The surface covered by this binder was a patch of short strands and loops, bordered by helices, on a bacterial nicotinate-nucleotide--dimethylbenzimidazole phosphoribosyltransferase. Leucines, valines and isoleucines lay there among lysines, glutamates and stretches of accessible backbone. A 73-residue minibinder met the patch mostly with its first helix, and in places with its second.

Here is the target: MQLSLEEVLTGIRPVEQAWRVKARKRLDDLAIPRDSLGCLLDLAEQLAGIKESMMPSVAKKMVVTMAGDHGVVAEGVSAFPQEVTPQMVNNIVAGGAAINVLAEAAGVGVTIVDMGVAVDLSSLVEQKKILSYKVAYGTQNIAKGPAMTREQAVQALEAGIEVAGLLMKSGIELLGTGDMGIGNTTPSSAILAAFSGRSPRQVTGRGTGLNDSALENKIKVIEKAIAINKPDGKDALDVLAKVGGFEIAGIAGLILGAAYYRVPVVVDGLISSAGALVAKNLAPDTVDYMIAAHQSMEPGHQYMLEVLGLKPILNLNLRLGEGTGAALAMNIVETASRVIYKMLTFTDAGVTGPENTEGMVHA

And here is the starting binder: GREGMTPTDHQIEALLEIIIRHNKEGVAKDTVLEAALYRAGPLAEARATKQRVEDDKAYIVDLEALLAEVQAR

All structures and shifts in binding came from computer predictions, with nothing measured at the bench. Each candidate was made from the best design so far, the incumbent, and compared with it.

## Candidate 1: A14Q

We began on the binder's first helix, where Ala14 rested against the target's Lys128. A14Q replaced its methyl group with a longer, polar side chain. Binding-wise, the variant was predicted to be severely impaired. It could not be placed reliably on the target, so there were no new contacts to read. One plausible inference is that the helix sat too close here to accommodate glutamine.

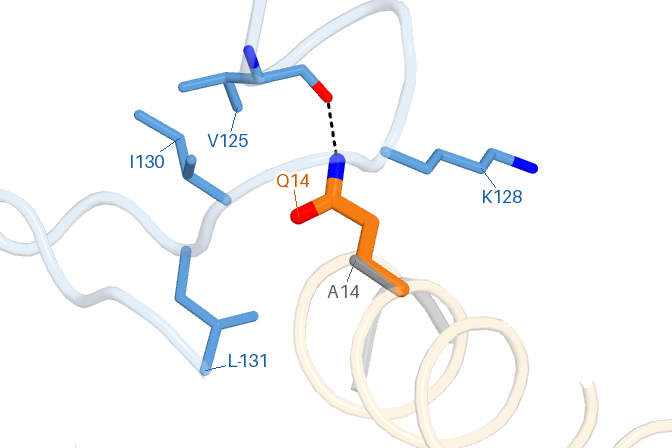
A14Q is shown with the old side chain in gray, the new one in orange, and target residues Val125, Lys128, Ile130 and Leu131 in blue. Throughout, dashed lines are the polar contacts of just the one model drawn; only those that persist from model to model count as bonds in the text.

## Candidate 2: Q11M and L15A

Next came Q11M with L15A. The binder's Gln11 had hydrogen-bonded to the backbone of target Ser132 and leaned on Tyr133, while its Leu15 nestled among target Leu131, Leu166 and Leu167. The effect of the pair on predicted binding was strongly negative, and no trustworthy arrangement emerged. Methionine lacks glutamine's hydrogen-bonding amide, and alanine covers far less hydrophobic surface than leucine, so either loss could have been responsible.

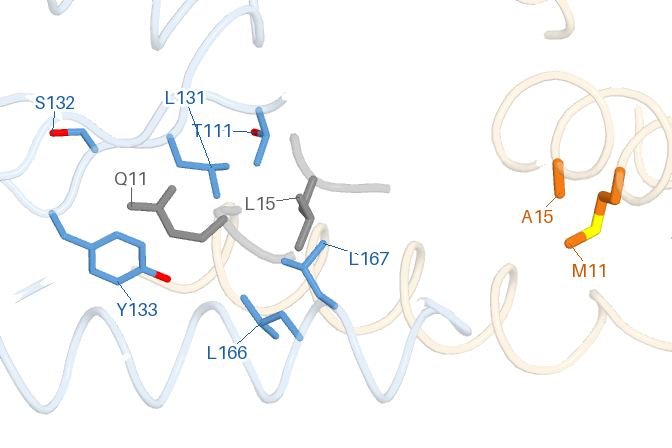
Q11M and L15A are overlaid on the earlier design's pose, near target Thr111, Leu131, Ser132, Tyr133, Leu166 and Leu167.

## Candidate 3: Q11H and K29A

Q11H put a histidine ring in place of that same glutamine, and K29A removed the binder lysine that formed a salt bridge with target Glu104. Consider this combination, which tended to worsen modelled binding. The binder's position became uncertain. Histidine may have been unable to reach the target backbone, or the charge pair may have mattered, but the two could not be separated.

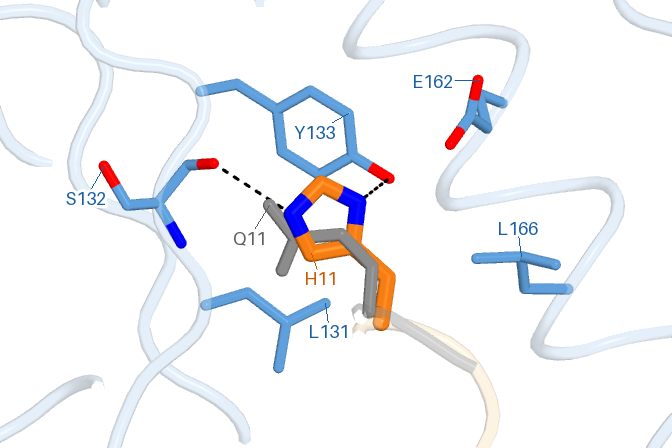
Q11H appears with target Leu131, Ser132, Tyr133, Glu162 and Leu166.

## Candidate 4: Y59F

Over on the binder's second helix, Tyr59 lay against target Lys60 and hydrogen-bonded to the backbone of Ser170. Y59F took away its hydroxyl. In computed binding, the variant was essentially unchanged, and the incumbent stayed. Phenylalanine still met the target's Lys60 and also touched Ser170 and Gly171, suggesting that the ring could do the job without the hydrogen bond.

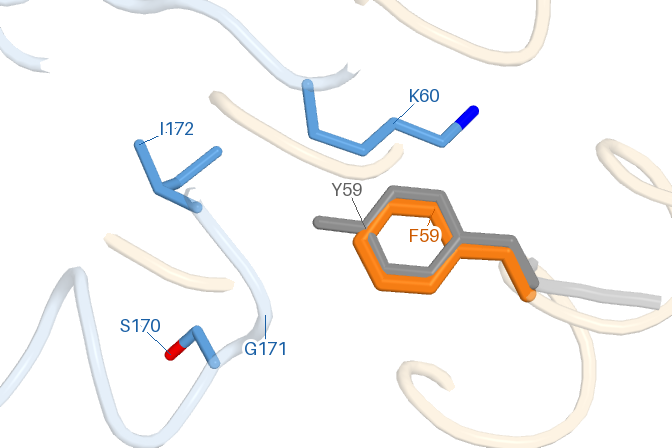
Y59F is seen beside target Lys60, Ser170, Gly171 and Ile172.

## Candidate 5: L63H

One turn along, the binder's Leu63 sat against target Ser170, and L63H made it a polar ring. The predicted effect on binding was heavily negative. With no dependable placement of the binder, the contacts offered no explanation. Perhaps leucine's shape or greasiness helped seat the second helix.

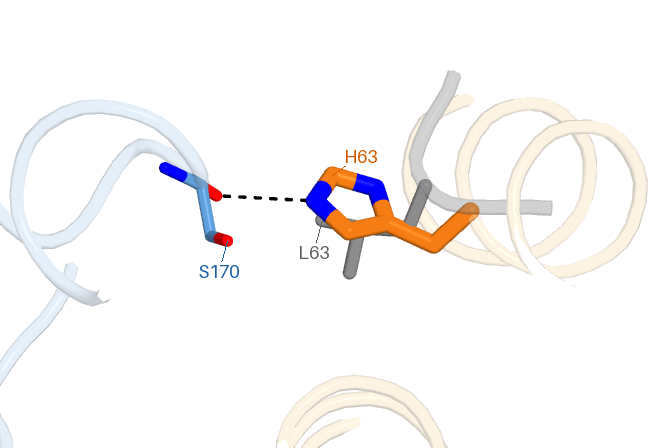
L63H is drawn next to target Ser170.

## Candidate 6: L63Y

L63Y replaced the same leucine, the neighbor of target Ser170, with a larger aromatic side chain. This change tended to worsen predicted binding drastically, again leaving the complex ill-defined. Since histidine and tyrosine fared alike, the position probably tolerated rigid rings bearing polar groups poorly. The starting design remained the incumbent.

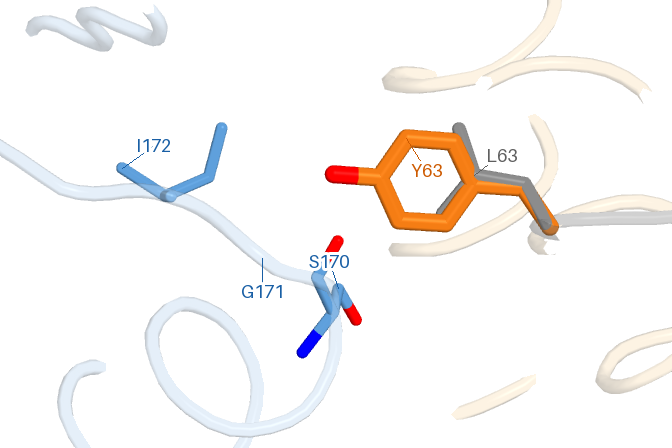
L63Y is overlaid on the earlier design's pose, with target Ser170, Gly171 and Ile172.

## Candidate 7: N23Y and G26F

Back on the first helix, N23Y and G26F introduced two aromatic rings. The binder's Asn23 had only grazed target Lys60, and its Gly26 had no consistent partner. Binding-wise, the variant was predicted to be greatly improved, and it became the incumbent, carrying both changes forward.

The new Phe26 lay on the target's loop at Gly107 and Val108, while Tyr23 brushed target Ala59, Lys60 and Lys61. The whole binder also shifted. Its His22 now pressed on target Val110 and hydrogen-bonded to that residue's backbone instead of Gly109's, although its Arg2 came near the like charge of target Lys128. Added packing, the new seating and a steadier helix without glycine could all have contributed, and neither change could be credited alone.

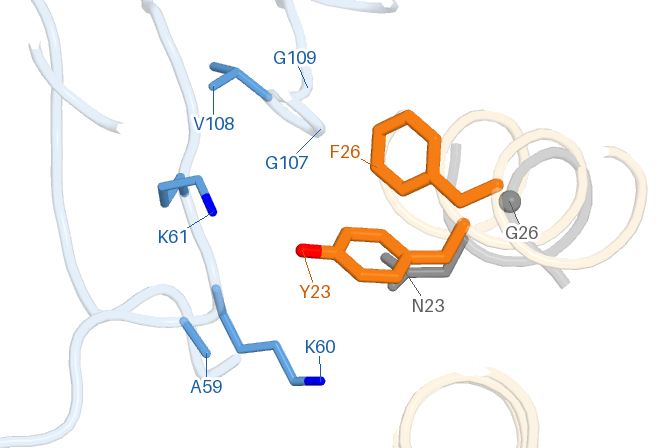
N23Y and G26F are shown with target Ala59, Lys60, Lys61, Gly107, Val108 and Gly109.

## Candidate 8: F26R and K29A

F26R exchanged the ring on target Gly107 and Val108 for arginine, and K29A again removed the partner of target Glu104. Their effect on modelled binding was negative, so neither was kept. Arg26 merely skimmed target Gly107, Ala29 made no lasting contact, and the binder's His22 lost its hold on target Val110, though its Ile18 gained contact with target Thr111. Lost packing, the missing salt bridge or both may have accounted for the decline.

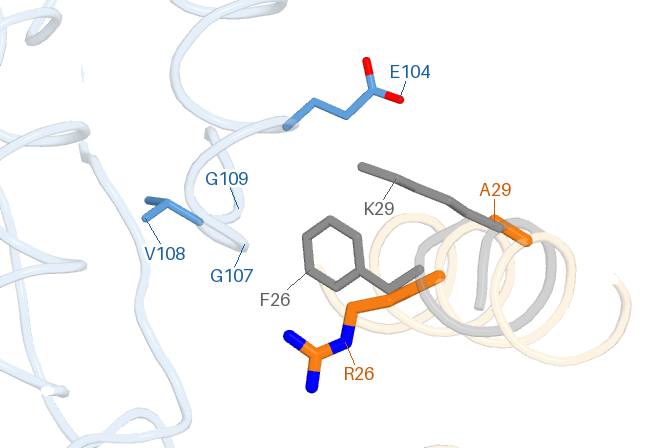
F26R and K29A appear near target Glu104, Gly107, Val108 and Gly109.

## Candidate 9: E17S

In this incumbent, the binder's Glu17 rested against target Lys128. Consider E17S, which shortened that side chain, removed its charge and tended to leave predicted binding alone. Serine hardly reached the lysine. Meanwhile the binder's Ile18 met target Lys129, and its Arg2 no longer sat near target Lys128. The glutamate seemed dispensable, but the incumbent stood.

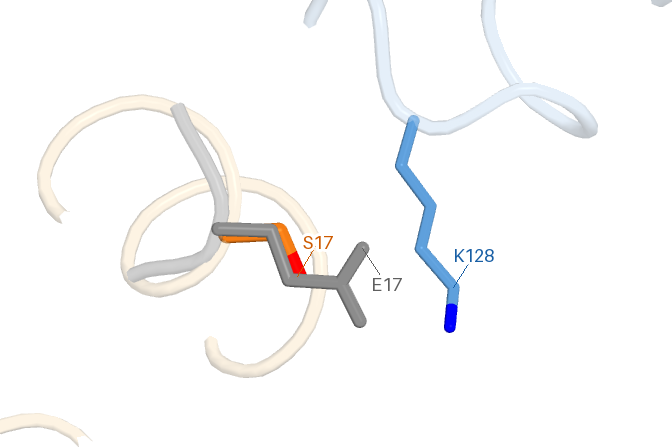
E17S is drawn beside target Lys128.

## Candidate 10: I12F

The binder's Ile12 touched Leu166 on a target helix, and I12F gave it a broader hydrophobic side chain. As for binding, the variant was computed to be improved, and it took over as incumbent. Phenylalanine spanned both Leu166 and Lys169 of the target. Nearby, binder Thr8 gained packing and a hydrogen bond with target Glu162, and binder Leu16 reached target Ser170. The ring probably suited the nonpolar surface formed by the leucine and the lysine's hydrocarbon stem, letting the helices settle together.

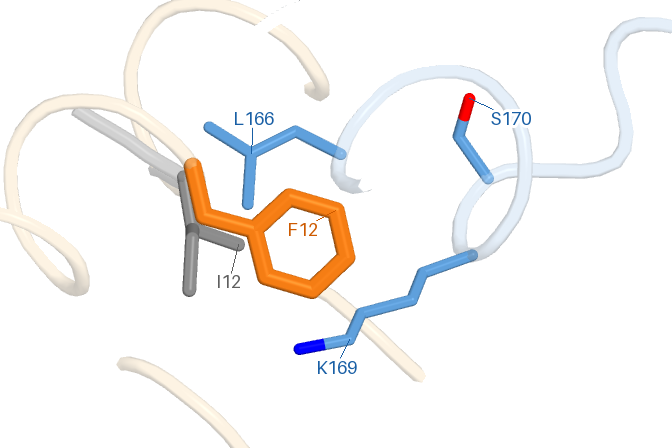
I12F is seen with target Leu166, Lys169 and Ser170.

## Candidate 11: Q11R and F26Q

Q11R put arginine where glutamine met target Ser132 and Tyr133, and F26Q put glutamine where the ring covered target Gly107 and Val108. The net effect on predicted binding was neutral, and neither was adopted. Arg11 preserved the old contacts and added a salt bridge to target Glu162. Gln26 made only glancing contact with target Gly107, binder His22 returned from target Val110 to the Gly109 backbone, and binder Leu16 left target Ser170. A gain may have offset a loss, or both changes may have mattered little.

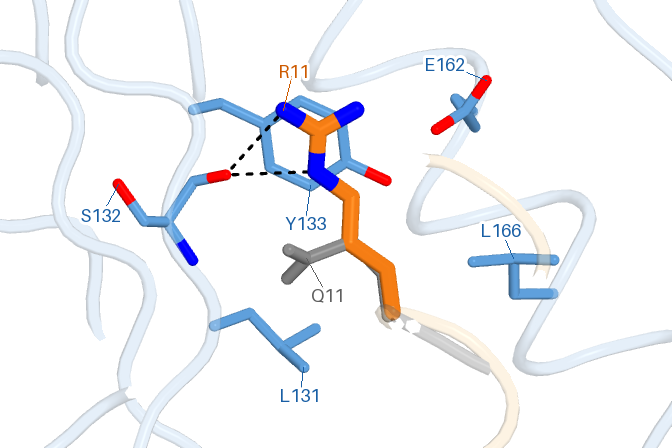
Q11R is shown among target Leu131, Ser132, Tyr133, Glu162 and Leu166.

## Candidate 12: E17S and F26V

E17S removed a glutamate that by now both touched target Lys128 and formed a salt bridge with it, while F26V shrank the side chain on target Gly107 and Val108. Together they tended to leave computed binding where it was, and the incumbent held. Ser17 still contacted the lysine, but Val26 found no regular partner. Again binder His22 let go of target Val110, and binder Leu16 of target Ser170. Apparently neither that salt bridge nor the Phe26 ring was essential in this background.

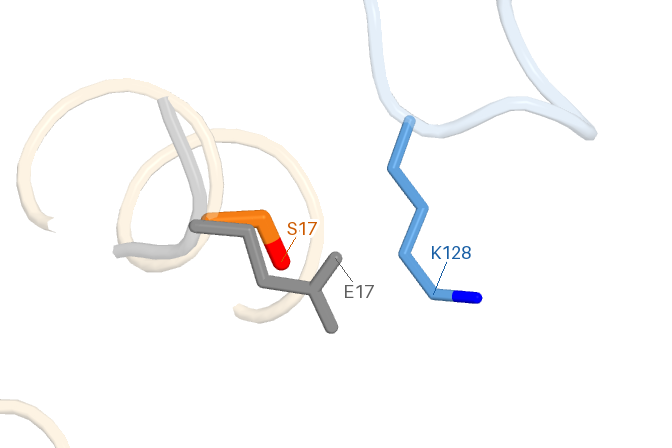
E17S appears alongside target Lys128.

## Candidate 13: F12D and L63Y

F12D placed a carboxylate where the ring lay across target Leu166 and Lys169, and L63Y again replaced the leucine at target Ser170. Binding-wise, this variant was predicted to be badly impaired, with no credible docked arrangement. Pressing a charge against leucine is generally costly, but L63Y had been very damaging by itself, so the aspartate's share remained unknown.

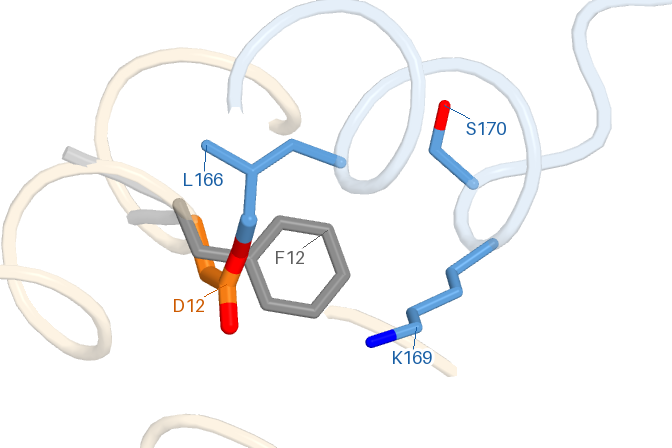
F12D is drawn with target Leu166, Lys169 and Ser170.

## Candidate 14: R21E

The binder's Arg21 hydrogen-bonded to the backbone of target Lys128, and R21E reversed its charge. The expected effect on binding was neutral, so arginine stayed. Glutamate gave up that bond and only just reached target Lys129. A friendlier charge near the lysines may have compensated, or the bond may have been worth little.

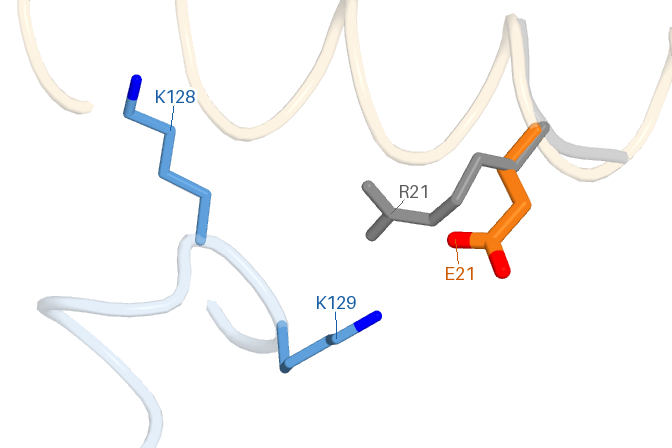
R21E is seen near target Lys128 and Lys129.

## Candidate 15: I18S and Y23E

I18S and Y23E altered two binder residues with light contacts. Ile18 had skirted target Val110, Thr111 and the loop from Lys128 to Ile130, and Tyr23 had brushed target Ala59 through Lys61. Consider this pair, which tended to worsen predicted binding sharply and was not retained. Glu23 did form a salt bridge with target Lys60, and Ser18 stayed faintly in touch with target Val110 and Thr111. However, binder Arg21 and His22 lost their hydrogen bonds to the target backbone, and binder Phe26 slipped off target Val108. One or both bulky residues may have supported the fit more than their contacts implied.

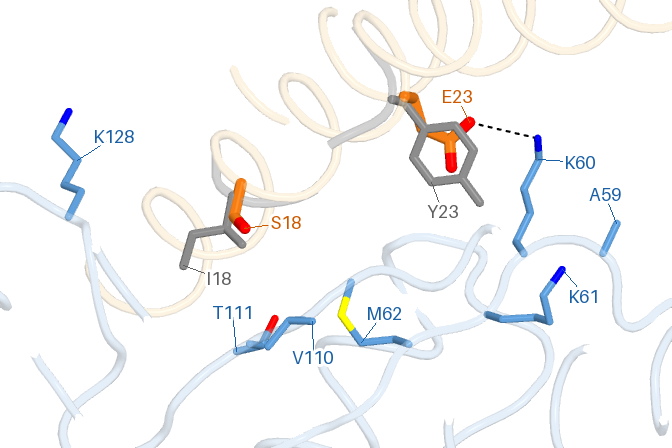
I18S and Y23E are shown with target Ala59, Lys60, Lys61, Met62, Val110, Thr111 and Lys128.

## The design and its target

The best design overall was candidate 10, which carried I12F, N23Y and G26F. Its modelled interface was confident, and it ranked far above the start in predicted binding.

Here is its sequence: GREGMTPTDHQFEALLEIIIRHYKEFVAKDTVLEAALYRAGPLAEARATKQRVEDDKAYIVDLEALLAEVQAR

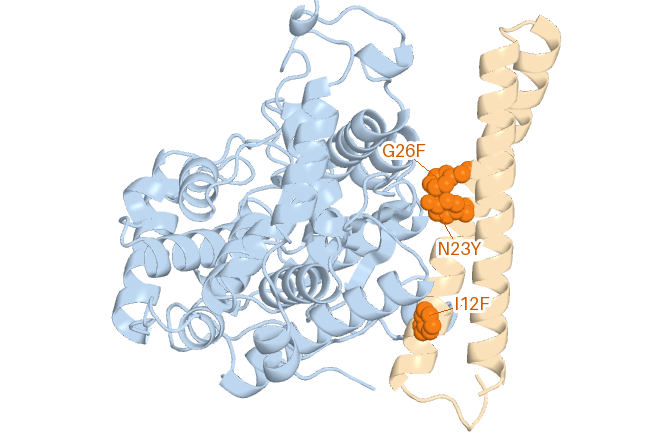
The whole final complex has the target in pale blue and the binder in pale orange, with side chains that differ from the start as orange spheres.

So what did this target want? The predictions favored a hydrophobic face on the binder's first helix, with phenylalanine at 12 against target Leu166 and Lys169, and a small alanine at 14 beside target Lys128. The best design also kept Leu15 among the target's leucines, Ile19 against target Met62 and Ile172, and side chains at 11 and 22 that hydrogen-bonded to target backbone, though none of these was tested alone. Aromatics at binder positions 23 and 26 were favored as a pair, with 26 appearing open to substitution. On the second helix, the predictions favored leucine at 63 and accepted either tyrosine or phenylalanine at 59.

The charges at binder positions 17 and 21 seemed negotiable, and a new salt bridge was no guarantee of better predicted binding. The predictions argued against glutamine at 14 and polar rings at 63 and, less certainly because the changes came in pairs, against trimming the binder's Leu15, Ile18 or Lys29 or placing an acid at 12 or 23.